The target is a DUF72 domain-containing protein from Rhodoferax sp. TS-BS-61-7.

Target sequence: MTVAQGTVLYRGTWLAPGRKFPDGSWFTPIFDKAVQYVGHTKYGLTPNQLESSIPFIFKTQVRREATFIVLEQSHIAAFERAYHPRAWQHEWLPEDIGKAIAMLPDSEGVVGFYRPVTEEYFFYDPSAEIDLVGKWEGMEALTELARVQPAEFE

Starting minibinder sequence: MSLSDKNYTKADQQAFGVVLGLKQQLKDDPNDKEARKELKEAAKKVKKDVKEGKIKEMPENIEKLVDKIIK

The two are predicted to dock like this:
Amino acid sequence: MTVAQGTVLYRGTWLAPGRKFPDGSWFTPIFDKAVQYVGHTKYGLTPNQLESSIPFIFKTQVRREATFIVLEQSHIAAFERAYHPRAWQHEWLPEDIGKAIAMLPDSEGVVGFYRPVTEEYFFYDPSAEIDLVGKWEGMEALTELARVQPAEFE
Amino acid sequence: MSLSDKNYTKADQQAFGVVLGLKQQLKDDPNDKEARKELKEAAKKVKKDVKEGKIKEMPENIEKLVDKIIK
Repeated sequence: MTVAQGTVLYRGTWLAPGRKFPDGSWFTPIFDKAVQYVGHTKYGLTPNQLESSIPFIFKTQVRREATFIVLEQSHIAAFERAYHPRAWQHEWLPEDIGKAIAMLPDSEGVVGFYRPVTEEYFFYDPSAEIDLVGKWEGMEALTELARVQPAEFE
Repeated sequence: MSLSDKNYTKADQQAFGVVLGLKQQLKDDPNDKEARKELKEAAKKVKKDVKEGKIKEMPENIEKLVDKIIK
């Protein structure tokens, strides 16, 4: 799967004030999904990380045409068969699956993978492949998170 | 630096983020009884902190959500 230069991707996260580049490897083309991850990222943070952090939504662009492996259930099954003892004992994280797929013979020139179920791109090295073009920092990010909360939610 | 950022400390933003994050968590898992209890407690604390002046003000959209959670 080839993704064009200039393709816009977003990431919602929590970081120290004034951060210029997103953390992590997961990006989505769907703005409201990235906004919702501002609410979810709290789960993955320790209390110390949260205490030193404020919310961000980053807007990025793919720096140059990039090739991704489309992550399908067959790739997950092949990984489980090939990497059986470790996979048996632990929950599969998407980045572990991506690393295993990158070791496959057809992975040359691949910069990451795409999960169609979640509509997310994983980058092995985001700093090599994306440019920052904008951000919502602090209260701007919280305003967007409040906007995507349904009024009908109890 | 935006004007809205000048009125809110890092601690204010984190307090609002806890409320909004727990609300999102309950949207994703409505059966999380611990998160529901924590959400009410967090919302009450934010409103108390605003009343006592520890938080200068609450944005209107967040205030509406907080009031709904407490009610």

None of these binders was made or tested, so every structure and binding effect below is a prediction.

## Design 1

The first swap was S to V at position 4, in a binder loop where serine made no lasting contact with the target. Predicted binding was essentially unchanged, and the starting design remained the parent, the best so far. Valine also stayed clear of the target, which probably explains the indifference.

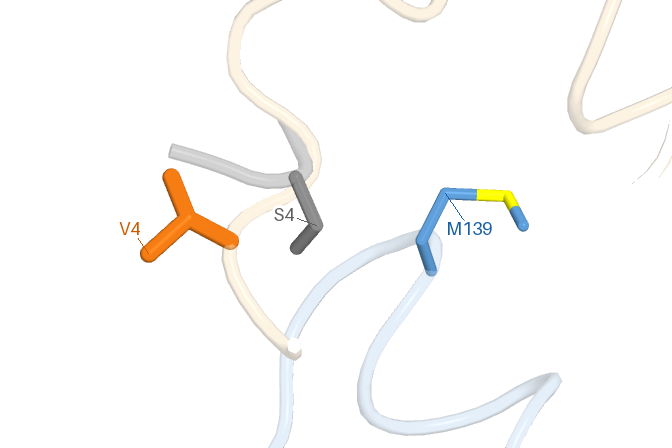
S to V at position 4 near target M139, with the old side chain gray, the new one orange and target residues blue. Only one of the repeated predictions is pictured each time, with dashes for its possible hydrogen bonds; a bond that most other predictions lack is treated as absent in the text.

## Design 2

L to I at position 20 changed a residue in the binder's first helix that lay against target L142, L145 and A146. The swap was expected to reduce affinity, and the complex could not be modelled reliably. Isoleucine is just as hydrophobic but branches nearer the backbone, so this patch may be selective about shape.

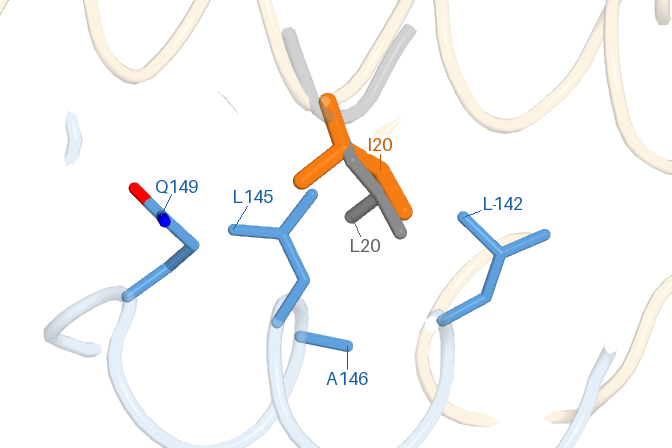
L to I at position 20, with target L142, L145, A146 and Q149.

## Design 3

K to Q at position 10 came with L to V at position 20. The lysine had rested on target S52 and I54, the leucine on the patch around L142. The calculation disfavored the pair and gave no dependable binding mode. Valine may share isoleucine's shape problem, though the two swaps' effects could not be separated.

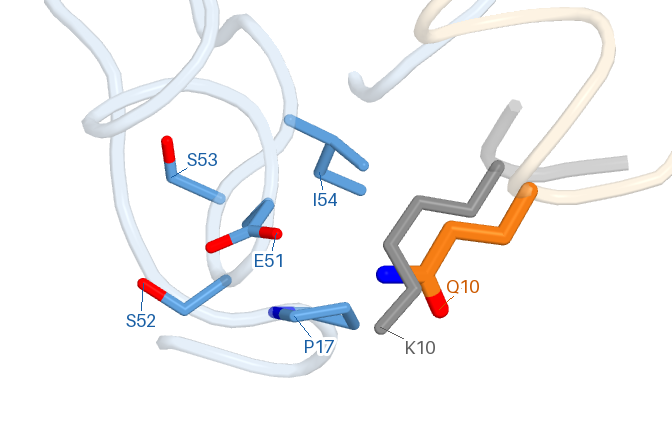
K to Q at position 10, with target P17, E51, S52, S53 and I54.

## Design 4

Q to K at position 25 was paired with L to I at position 65. The glutamine had no steady partner on the target, while the leucine, in the binder's third helix, touched target A146. This was a predicted gain, and the design became the parent. Binder K25 remained uninvolved, whereas I65 kept A146 and added target F153. That extra nonpolar packing was a plausible cause, although this design alone could not establish it.

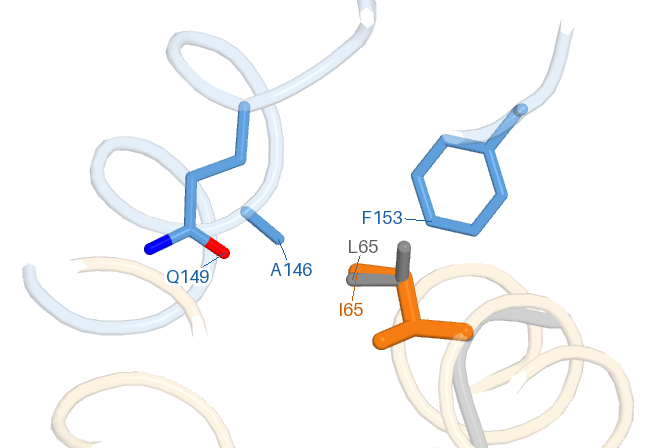
L to I at position 65, with target A146, Q149 and F153.

## Design 5

S to N at position 4 accompanied Q to R at position 13. The serine was free of the target, but the glutamine, in the first helix, sat against target I54, G138 and M139. Binding was predicted to diminish sharply. No trustworthy arrangement emerged, and suspicion fell on position 13, the one at the interface.

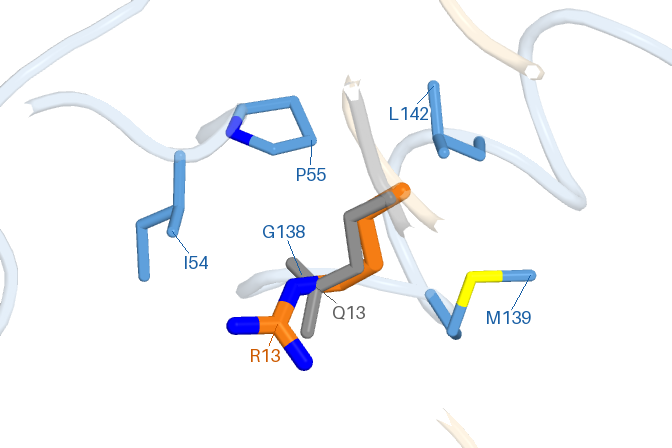
Q to R at position 13, with target I54, P55, G138, M139 and L142.

## Design 6

Q to R at position 13 was next made alone, replacing the same glutamine beside target I54, G138 and M139. Again the predicted loss was large and the binder's placement uncertain, so arginine was enough to do the damage. A long, charged side chain probably fits poorly in this largely nonpolar site.

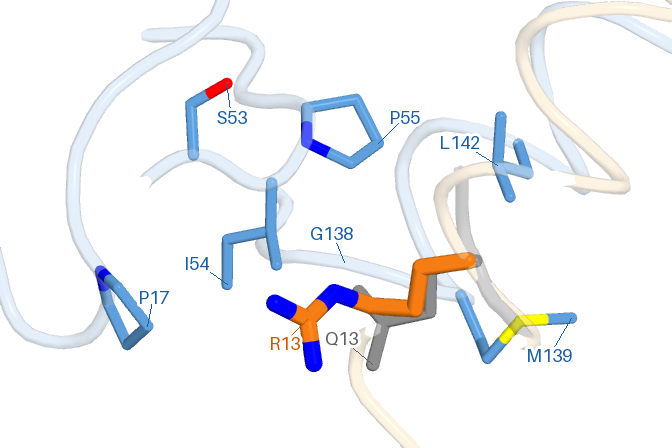
Q to R at position 13, laid onto the earlier design's pose, with target I54, P55, G138, M139 and L142.

## Design 7

L to Y at position 20 replaced the leucine on target L142, L145 and A146, whose backbone also hydrogen-bonded to target Q149. The calculation strongly disfavored it and found no convincing complex. The ring may be too bulky; together with the isoleucine result, this suggested a site closely matched to leucine.

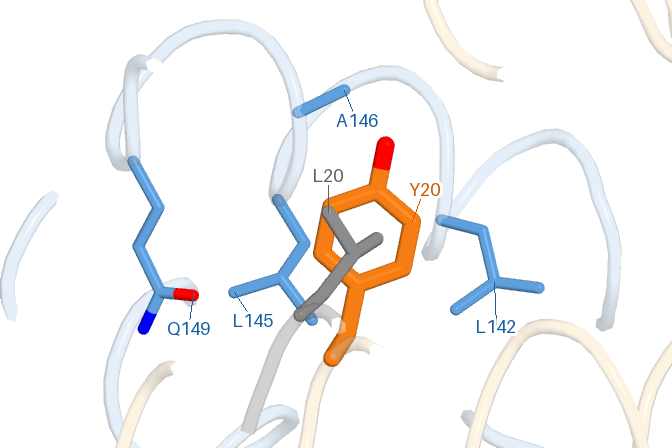
L to Y at position 20, with target L142, L145, A146 and Q149.

## Design 8

K to T at position 23 altered a first-helix lysine that lay along target Q149 and F153 and hydrogen-bonded to the Q149 backbone. The swap was expected to enhance affinity and was carried forward. Threonine kept both partners, with a hydrogen bond to Q149. Binder Q13, L20 and Q24 gained packing on target L142, Q149 and L145 respectively, though L20 lost its backbone hydrogen bond. The shorter side chain may have let the helix settle more snugly.

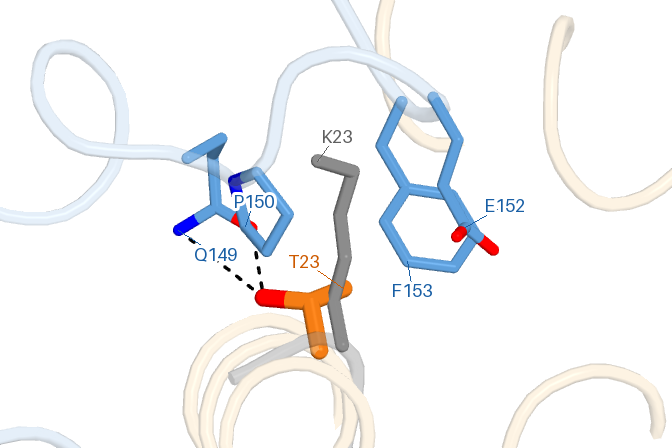
K to T at position 23, with target Q149, P150, E152 and F153.

## Design 9

D to A at position 28 was combined with L to R at position 39. The aspartate had grazed target H40, and the leucine, in the second helix, had packed against target F153. The result was a predicted loss. Binder A28 made no stable contact, R39 only brushed F153, L26 lost that ring, and R36 lost its salt bridge to target E152. A charge may have disturbed the hydrophobic cluster around F153, but neither swap was tried alone.

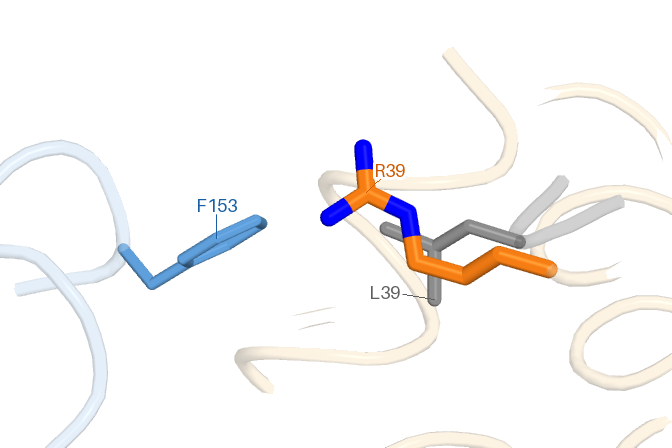
L to R at position 39, with target F153.

## Design 10

I to W at position 65 replaced an isoleucine that now rested on target A146 and Q149. Affinity was expected to fall steeply. Tryptophan lay against target E152 and F153 instead. Despite some new contacts elsewhere, binder Q13 and F16 lost target L142, and T23 lost its hydrogen bond to Q149. The ring apparently could not take isoleucine's place without shifting the first helix.

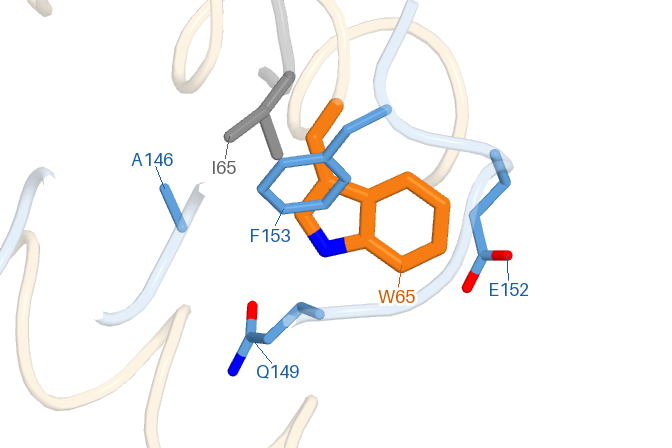
I to W at position 65, with target A146, Q149, E152 and F153.

## Design 11

I to M at position 65 changed the same contact with target A146 and Q149. This too was heavily disfavored by the calculation. Methionine scarcely reached Q149, and binder Q13, F16 and T23 suffered the same losses as with tryptophan. Bulk alone was therefore an unlikely explanation; isoleucine's compact, branched shape seemed to matter.

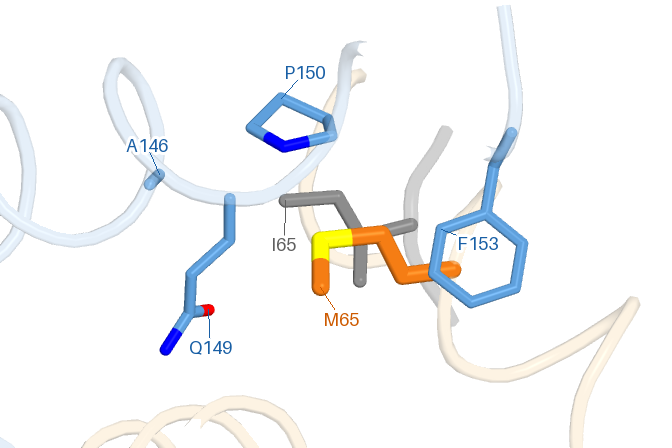
I to M at position 65, with target A146, Q149, P150 and F153.

## Design 12

L to I at position 22 involved a first-helix residue that only skimmed target Y43. It was predicted to boost binding, giving a new parent. Isoleucine itself had no steady target contact, but binder K27 gained a hydrogen bond to the target V148 backbone and K68 met target E152, while L20 lost Q149. Any benefit was presumably indirect, and the contacts did not reveal its origin.

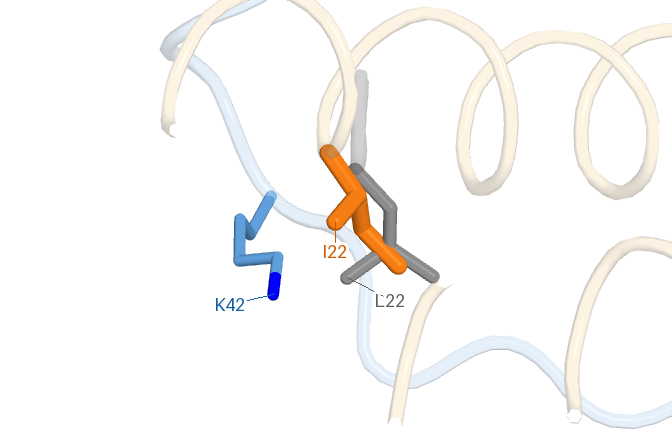
L to I at position 22, with target K42.

## Design 13

D to E at position 5 lengthened a binder loop residue that was in marginal contact with target M139. The calculation showed no clear preference, and the parent stayed. Glutamate kept the charge and had no lasting partner, consistent with this end of the loop contributing little.

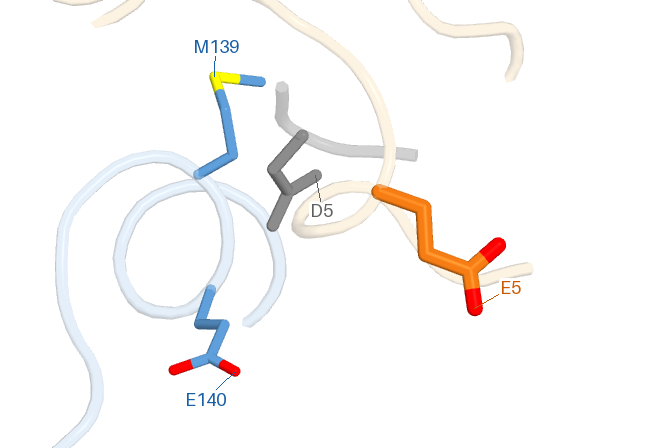
D to E at position 5, with target M139 and E140.

## Design 14

L to I at position 26 came with K to R at position 27. The leucine had touched target F153, while the lysine lay on target P150 and hydrogen-bonded to the V148 backbone. Expected affinity hardly moved, so neither swap was kept. The new residues preserved these interactions, and arginine also reached target Q36. Similar chemistry seemed sufficient here.

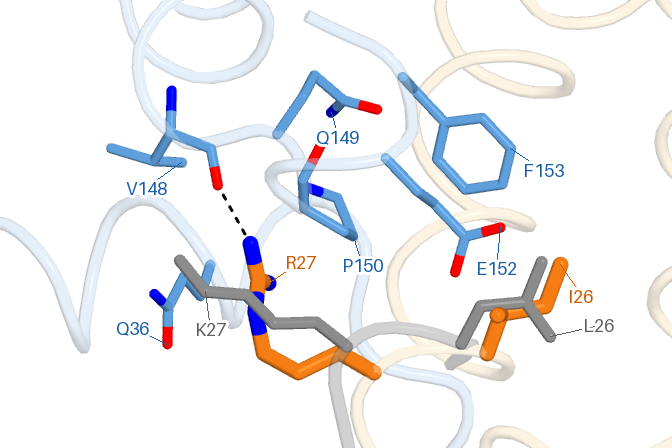
K to R at position 27 and L to I at position 26, with target Q36, V148, Q149, P150, E152 and F153.

## Design 15

I to L at position 65 restored the starting residue in place of the isoleucine on target A146 and Q149. The reversal was predicted to diminish binding. Leucine touched target F153 instead, and binder Q24 moved from target L145 toward G39 and H40. This isolated isoleucine's advantage, supporting its role in design 4, and suggested that a good fit near A146 and Q149 mattered more than reaching F153.

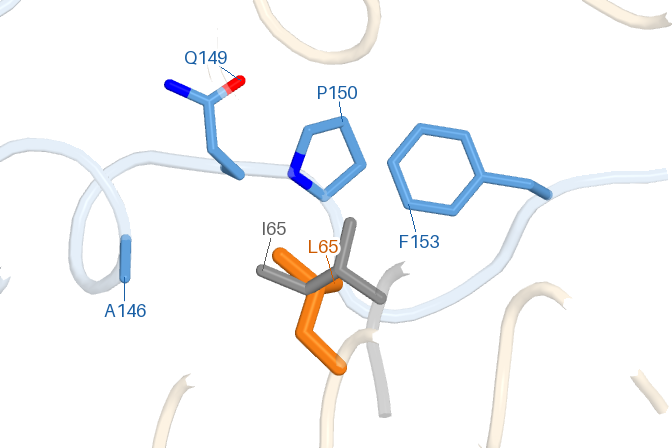
I to L at position 65, with target A146, Q149, P150 and F153.

## Design 16

Y to V at position 8 was joined by Q to N at position 13. The loop tyrosine had packed against target M139, and the glutamine against I54, G138, M139 and L142. Together they gave a large predicted loss. Valine still touched M139, and asparagine added target P55 and a hydrogen bond to the M139 backbone, but binder N13 and F16 both lacked contact with L142. The smaller side chains may have covered this surface less well, though either swap could have been responsible.

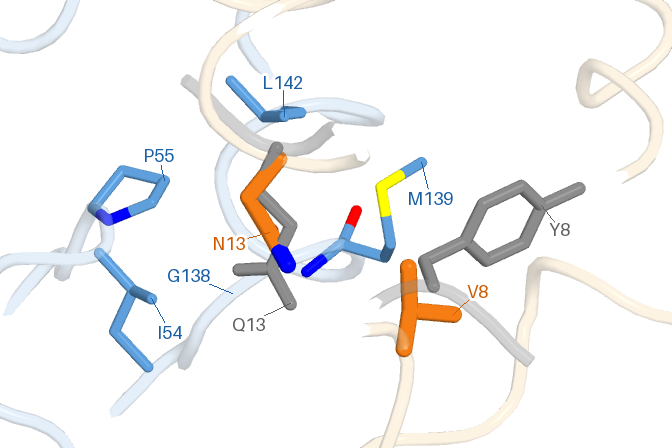
Q to N at position 13 and Y to V at position 8, with target I54, P55, G138, M139 and L142.

## Design 17

K to E at position 10 was made with L to I at position 39. The lysine had lain against target P17, S52 and I54, and the leucine against F153. The pair was expected to reduce affinity greatly, and no reliable complex resulted. Glutamate might be repelled by nearby target E51, or isoleucine might fit F153 poorly; the cause remained open.

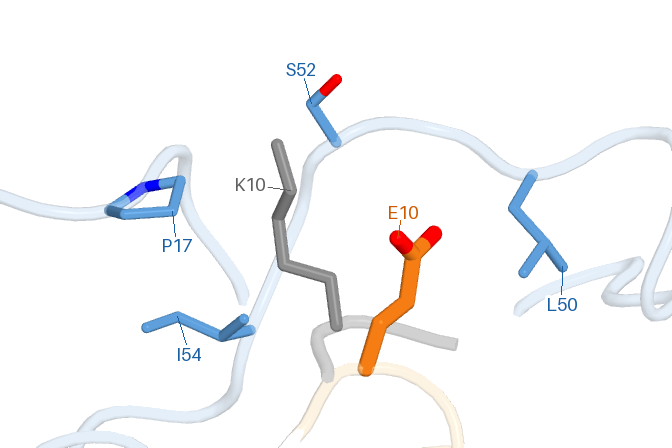
K to E at position 10, laid onto the earlier design's pose, with target P17, L50, S52 and I54.

## Design 18

G to R at position 17 was coupled with I to T at position 22. The first-helix glycine had lightly touched target W14 and L142, while the isoleucine had no steady contact. The calculation strongly disfavored the combination. Arginine packed against target W14 and L50 and threonine stayed unengaged, but binder Q24, K27 and D28 lost their interactions with target L145, V148 and H40. Arginine may have wedged the helix away, although threonine could also have contributed.

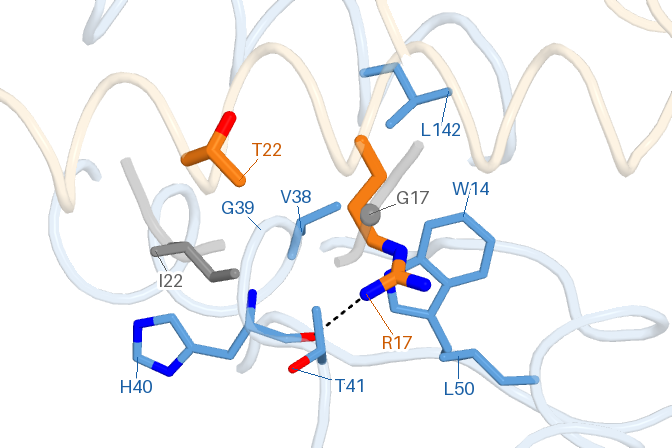
G to R at position 17 and I to T at position 22, with target W14, H40, L50 and L142 among the residues drawn.

## Design 19

M to L at position 1 came with V to I at position 18, and neither original residue had a regular partner on the target. Predicted binding stayed about level, and the parent was retained. Binder L1 remained free, while I18 reached target L50, a contact apparently too peripheral to matter.

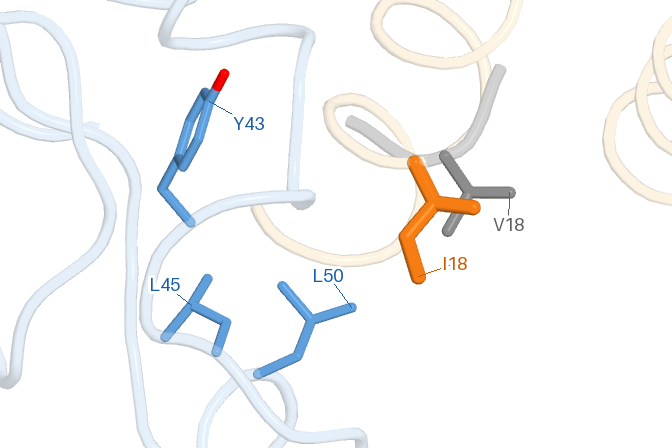
V to I at position 18, with target Y43, L45 and L50.

## The best design

Design 12 was the best overall, with a confidently modelled interface and a large predicted gain over the start. It carried L to I at position 22, K to T at position 23, Q to K at position 25 and L to I at position 65.

Final sequence: MSLSDKNYTKADQQAFGVVLGITQKLKDDPNDKEARKELKEAAKKVKKDVKEGKIKEMPENIEKIVDKIIK

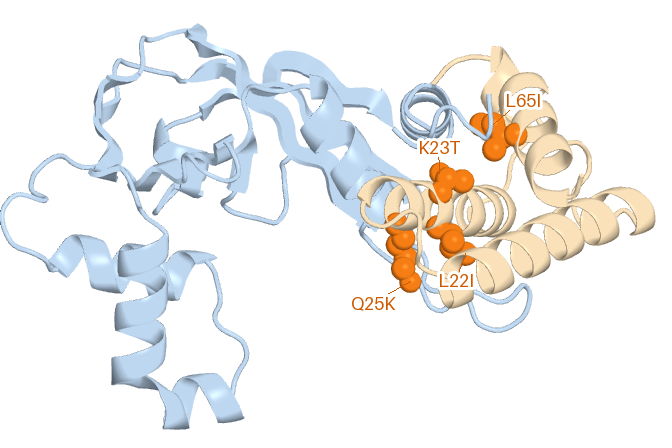
The final complex, with the target pale blue, the binder pale orange and side chains that differ from the start as orange spheres.

## What this target wants

The predictions favored a closely fitted first helix along target M139, L142, L145 and A146. Binder Q13, F16 and L20 covered this surface, helped by Y8 on M139. Position 20 preferred leucine to isoleucine or tyrosine, and position 13 preferred glutamine to arginine. Nearby, binder K10 rested on target P17, S52 and I54, and Q14 hydrogen-bonded to the backbone of target E51 and S53.

Toward the target's C-terminus, the calculation favored compact, branched side chains: threonine at binder position 23, and isoleucine rather than leucine, methionine or tryptophan at 65. Nonpolar binder L26, L39 and I69 gathered around target F153. At the polar rim, binder Q24 and K27 bonded to the target V148 backbone, D28 to H40, and R36 to E152. Isoleucine was favored at binder position 22 despite making no steady contact.

The predictions argued against crowding or charging the nonpolar core. They also cautioned against replacing binder Y8, K10, G17 or L39, although those were only changed in pairs. Swaps at positions 1, 4, 5, 18, 26 and 27 could be tolerated but offered no predicted gain.